Editing a minibinder against a Thermomonas SRPBCC protein

A loop tyrosine marked the binding site on this target, an SRPBCC family protein from Thermomonas. Around it lay short strands, further loops and a helical surface mixing acidic and hydrophobic side chains. The structures were models, and whether an edit raised or lowered binding was calculated, never checked by experiment.

Target sequence: MANRNWVLAGMLVALPAIAEDVAFEGHTLEVDASREARPIMGMRGTRYSIPGSASQIVGRVQYCAAQQPAAITIESVDAEAGRLVAGSRAAYRQKGRRSVRARMTVETGEGNFLVVFTDLATASADTGGFAPLIQQDGAGWESALEAVIGIEQPLLDCMFR

Starting binder, 67 residues: MTYDELFELLEQLPPDESGPIEYLLYKFFRAARRSGRRRERRRAWRRARRFLEERFGPNDAFDRFFR

That tyrosine was the target's Tyr48. The binder laid its second helix across it and the helical surface from Glu146 to Phe160, while its fourth helix and tail approached the target's Ala23 and Gly26. Each variant was made from the best design so far, the baseline, and compared with it. Below, edited residues belong to the binder and the residues they touched to the target.

The first variant was Tyr26→Phe, on the second helix. The tyrosine packed against the target's Tyr48, Ile149, Glu152, Gln153 and Leu156, with hydrogen bonds to Glu152 and the backbone of Ile149 and Gln153. The edit was predicted to weaken binding. No reliable pose emerged, but since phenylalanine lacks only the hydroxyl, a ring here probably depended on that polar tip.

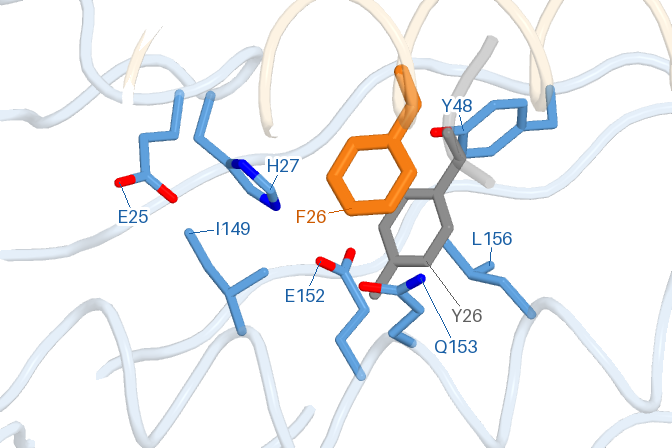
Tyr26→Phe, with the old side chain gray, the new one orange and target residues, including Tyr48, Glu152 and Gln153, blue. Only one of the repeated predictions is pictured each time, with dashes for its possible hydrogen bonds; the description keeps to bonds found in a majority of the models.

One turn along, Arg30→Ser replaced an arginine that formed a salt bridge with the target's Glu146, lay against Ile149 and Gln153, and hydrogen-bonded to Gln153. The calculation disfavored it. The complex could not be modelled with confidence; presumably a short, neutral serine could neither reach these partners nor complement the acidic surface.

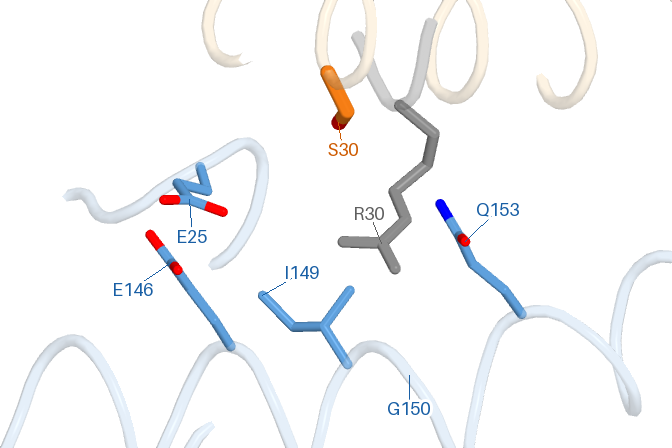
Arg30→Ser with the target's Glu146, Ile149 and Gln153.

Tyr26→His put a smaller, polar ring in place of the tyrosine wedged between the target's Tyr48 and its helix. This variant was predicted to bind more weakly, and its placement was uncertain. Histidine can hydrogen-bond, but perhaps not where the tyrosine hydroxyl had. The starting design remained the baseline.

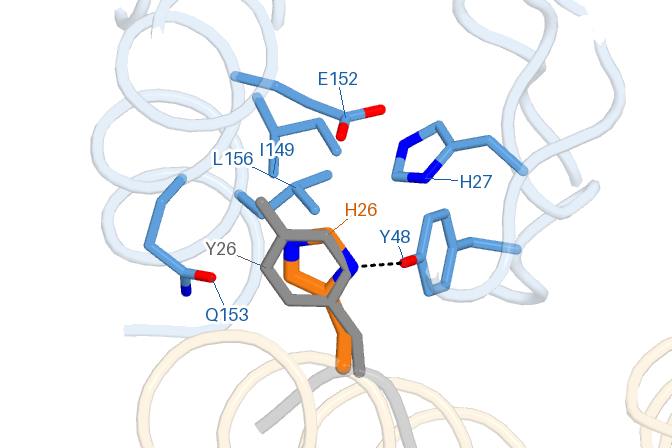
Tyr26→His with the target's Tyr48, Ile149, Glu152, Gln153 and Leu156.

Next came Gly19→Tyr with Arg33→Lys. The loop glycine had only grazed the target's Ser49, while the arginine, on the second helix, lay against Glu25 and Glu146 and formed salt bridges with both. The pair was predicted to strengthen binding and became the baseline. Tyr19 found no lasting partner, Lys33 kept only the packing and salt bridge with Glu25, and the binder's Tyr26 lost its bond to the Ile149 backbone. These contacts did not explain the gain, and neither edit could be credited alone.

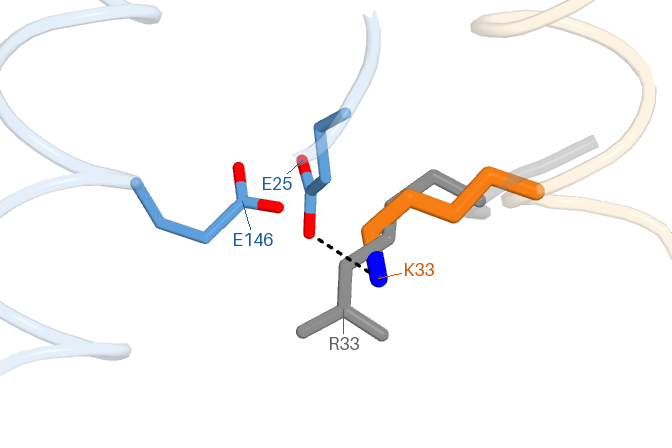
Arg33→Lys with the target's Glu25 and Glu146.

Tyr26→Asp was then combined with Phe65→Tyr. In this baseline Tyr26 rested on the target's Gln153 and Leu156, and Phe65, in the tail, on the target's Gly26. The calculation favored the variant, and both edits were carried forward. Asp26 hydrogen-bonded to Gln153, and Tyr65 covered Glu25 as well as Gly26. The binder's Arg30 gave up its salt bridge with Glu146 and its bond to Gln153 for a bond to the Glu25 backbone, while its Arg64 gained packing on His27 and a hydrogen bond to Thr46. A ring was evidently dispensable at binder position 26 in this setting. A closer fit around the target's Glu25 loop may have contributed, though the two edits were not separated.

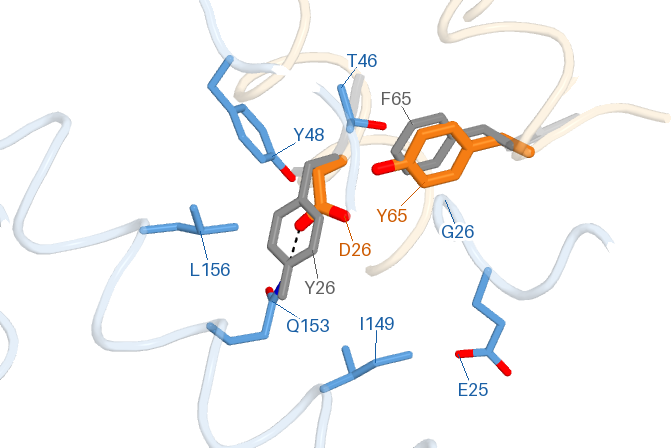
Tyr26→Asp and Phe65→Tyr with the target's Glu25, Gly26, Gln153 and Leu156.

At the end of the chain, Arg67→Leu changed a residue that merely brushed the target's Ala23. This design was predicted to bind much more tightly and took over as baseline. Leu67 made no persistent contact, but the binder's neighboring Phe66 now lay against Ala23. Removing the charged side chain may have let the tail settle with its ring on that small nonpolar patch, a modest change to account for so large an effect.

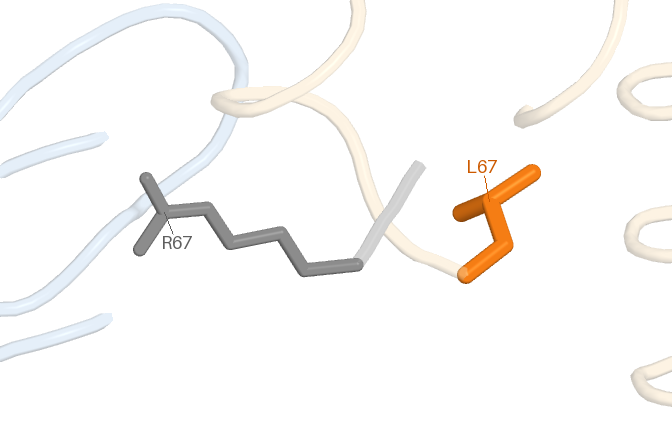
Arg67→Leu, with the old binder overlaid on the new pose and no target residue close enough to draw.

Glu22→Ser was paired with Arg64→Phe. Glu22, on the second helix, packed on the target's Thr46 and Tyr48 and hydrogen-bonded to Ser49, including its backbone. Arg64, on the fourth, lay on Gly26 and His27, bonded to Thr46 and made a backbone-to-backbone hydrogen bond with Gly26. Together the edits were expected to hurt greatly, and gave no trustworthy pose. Both removed a charged side chain that had hydrogen-bonded to the same target segment, so either could have been responsible.

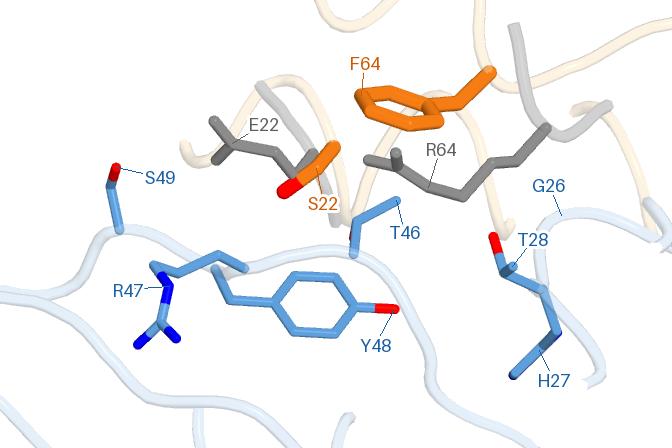
Glu22→Ser and Arg64→Phe with the target's Gly26, His27, Thr46, Tyr48 and Ser49.

Ser35→Ala and Gly36→Pro altered the end of the second helix and the following loop, where neither residue had a regular partner on the target. Predicted binding was about unchanged, so the baseline stayed. The new residues also stood clear of the interface, which probably explained the indifference.

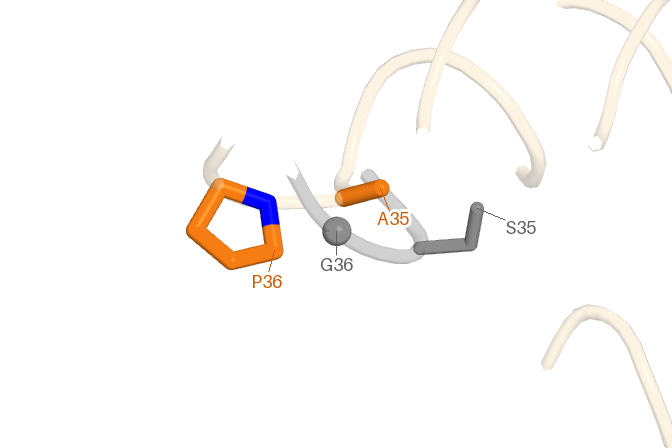
Ser35→Ala and Gly36→Pro, with no target residue within drawing range.

Glu22→Asn exchanged the glutamate that lay on the target's Thr46 and Tyr48 and bonded to Ser49 for a shorter amide. The calculation strongly disfavored it. Asn22 kept the packing but bonded to the Arg47 backbone instead of Ser49, and the binder's Lys27 lost a hydrogen bond to Gln153. Holding Ser49 seemed to need the glutamate's length, its charge or both.

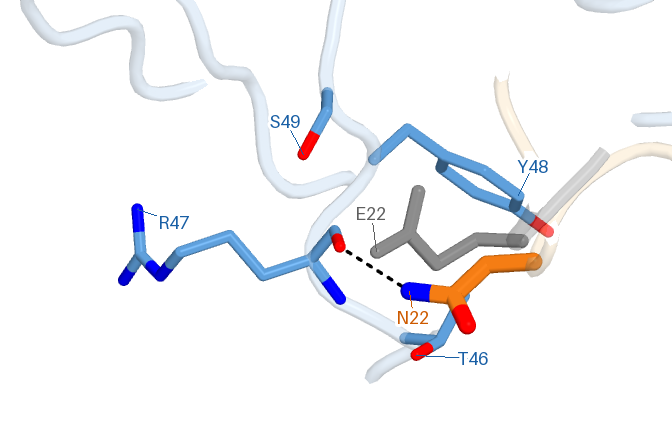
Glu22→Asn with the target's Thr46, Arg47, Tyr48 and Ser49.

Phe29→Tyr added a hydroxyl to a second-helix ring resting on the target's Glu25. The calculation was essentially neutral, and the edit was not kept. Tyr29 packed in the same place without a new hydrogen bond, suggesting that the hydroxyl had little to do.

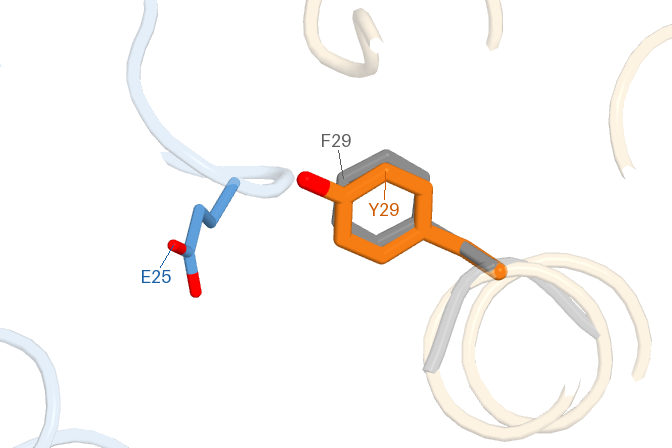
Phe29→Tyr with the target's Glu25.

On the fourth helix, Ala61→Thr enlarged a residue only just in contact with the target's Thr46. The variant was predicted to bind worse. Thr61 did pack on Thr46, but the binder's Arg64 lost its bond to that residue and its contact with His27. The branched side chain probably crowded a spot where neighboring interactions were worth more.

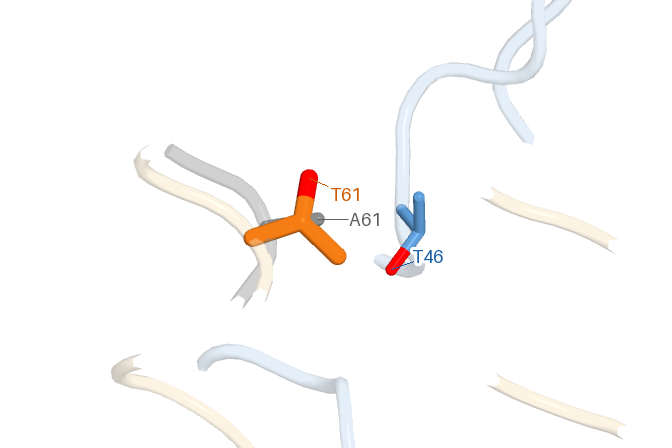
Ala61→Thr with the target's Thr46.

Phe51→Arg lay on the third helix, where the phenylalanine had no consistent contact with the target. It was expected to help, and joined the baseline. Arg51 did not engage the target either, so the contacts offered no explanation. An effect on the binder's own fold or overall charge was possible.

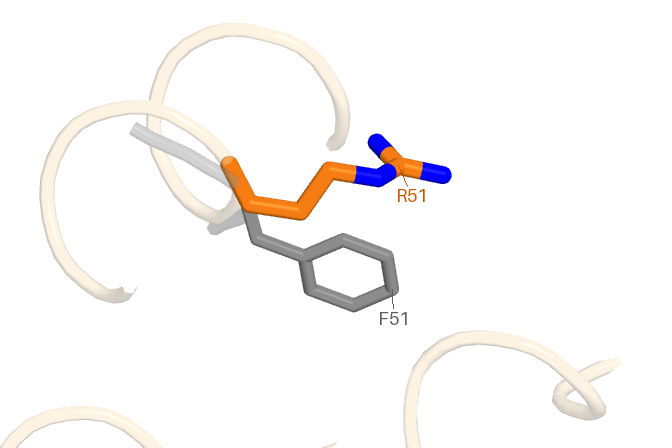
Phe51→Arg, with no target residue near enough to show.

Tyr3→Phe, on the first helix, came with Arg37→Asp, in the loop after the second. Neither original residue held on to the target. Predicted binding hardly moved, and the pair was set aside. Both replacements likewise stayed out of the interface.

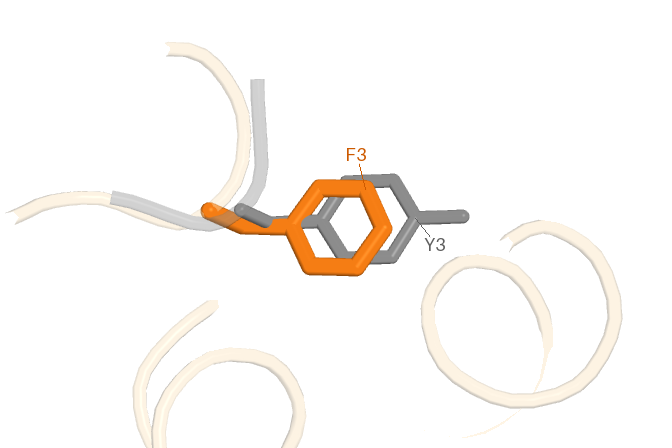
Tyr3→Phe, with no target residue close enough to appear.

Arg37→Asp was also tried alone, reversing the charge of that unengaged loop residue. The calculation showed no real difference from the baseline, which stood. Asp37 found no partner, and the result suggested that the preceding pair had not hidden two opposing effects.

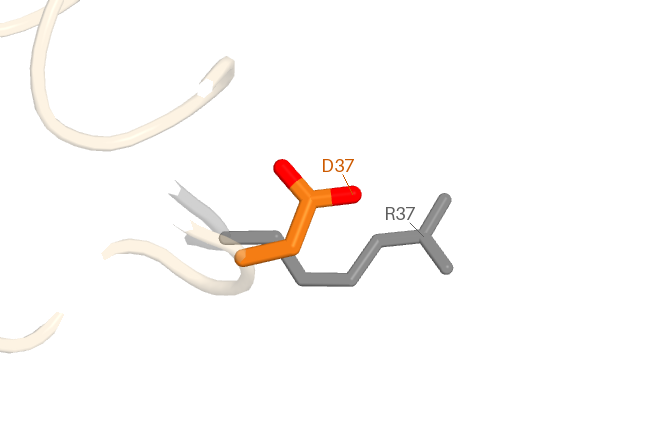
Arg37→Asp, with no target residue in drawing distance.

Glu22→Gln kept the length of the side chain that packed on the target's Thr46 and Tyr48 and bonded to Ser49, while removing its charge. It was predicted to weaken binding sharply. Gln22 still packed, but the bonds to Ser49 vanished and the binder shifted. Its Tyr19 came onto the target's Ser49, Ile50 and Pro51, while Asp26 lost its bond to Gln153, Phe29 left Glu25 and Arg30 released the Glu25 backbone. Taken with the asparagine result, this pointed to the carboxylate, a strong hydrogen-bond acceptor, as what held the helix in register.

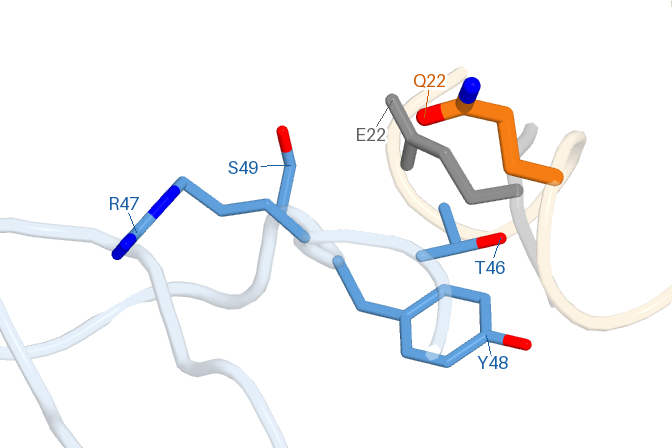
Glu22→Gln with the target's Thr46, Tyr48 and Ser49.

Phe7→Val was combined with Ala61→Thr. Phe7, on the first helix, had no stable target contact, and Ala61 lightly touched the target's Thr46. This variant was predicted to bind far worse. Val7 stayed off the target and Thr61 hydrogen-bonded to Thr46, but the binder lost the bond from Glu22 to the Ser49 backbone, the bond from Asp26 to Gln153 and the packing of Phe66 on Ala23. Threonine again seemed to disturb its surroundings. The smaller valine may also have loosened the binder's fold, though it was never tried alone.

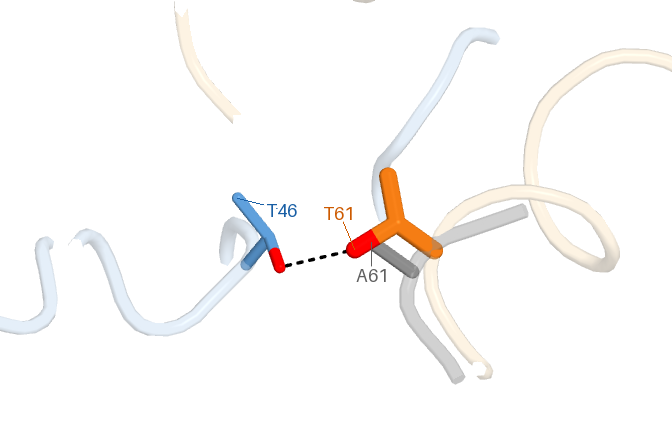
Ala61→Thr with Thr46 of the target.

The best design overall was therefore the baseline reached with Phe51→Arg, which also carried Gly19→Tyr, Tyr26→Asp, Arg33→Lys, Phe65→Tyr and Arg67→Leu. It was predicted to bind much more tightly than the start, with a confidently modelled interface.

Final binder: MTYDELFELLEQLPPDESYPIEYLLDKFFRAAKRSGRRRERRRAWRRARRRLEERFGPNDAFDRYFL

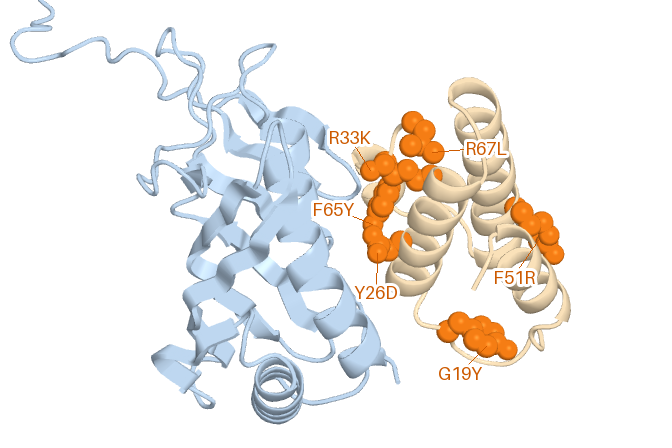
The whole final complex, with the target pale blue, the binder pale orange and side chains that differ from the start as orange spheres.

The predictions most clearly favored glutamate at binder position 22, lying on the target's Thr46 and Tyr48 and bonding to Ser49. Beside it, the binder's Tyr23 covered Tyr48, Leu156 and Phe160 and bonded to Asp157, Pro20 rested on Phe160, and Lys27 formed a salt bridge with Asp157, although these three were never varied. Binder position 26 suited a hydrogen-bonding side chain, either tyrosine or, alongside Tyr65, an aspartate directed at Gln153. Long, positive side chains at 30 and 33 matched the target's acids: in the final model Arg30 paired with Glu25, and Lys33 with both Glu25 and Glu146. Position 29 accepted phenylalanine or tyrosine against Glu25.

Toward the binder's end, the predictions favored a design with Arg64 bonding to the target's Thr46 and the backbone of Glu25 and Gly26, aromatic rings at 65 and 66 over that loop and Ala23, and leucine rather than arginine at 67. Away from the interface, they preferred arginine to phenylalanine at 51. They argued against amides at 22, phenylalanine or histidine at 26, serine at 30 and threonine at 61, and against the combinations of Ser22 with Phe64 and Val7 with Thr61.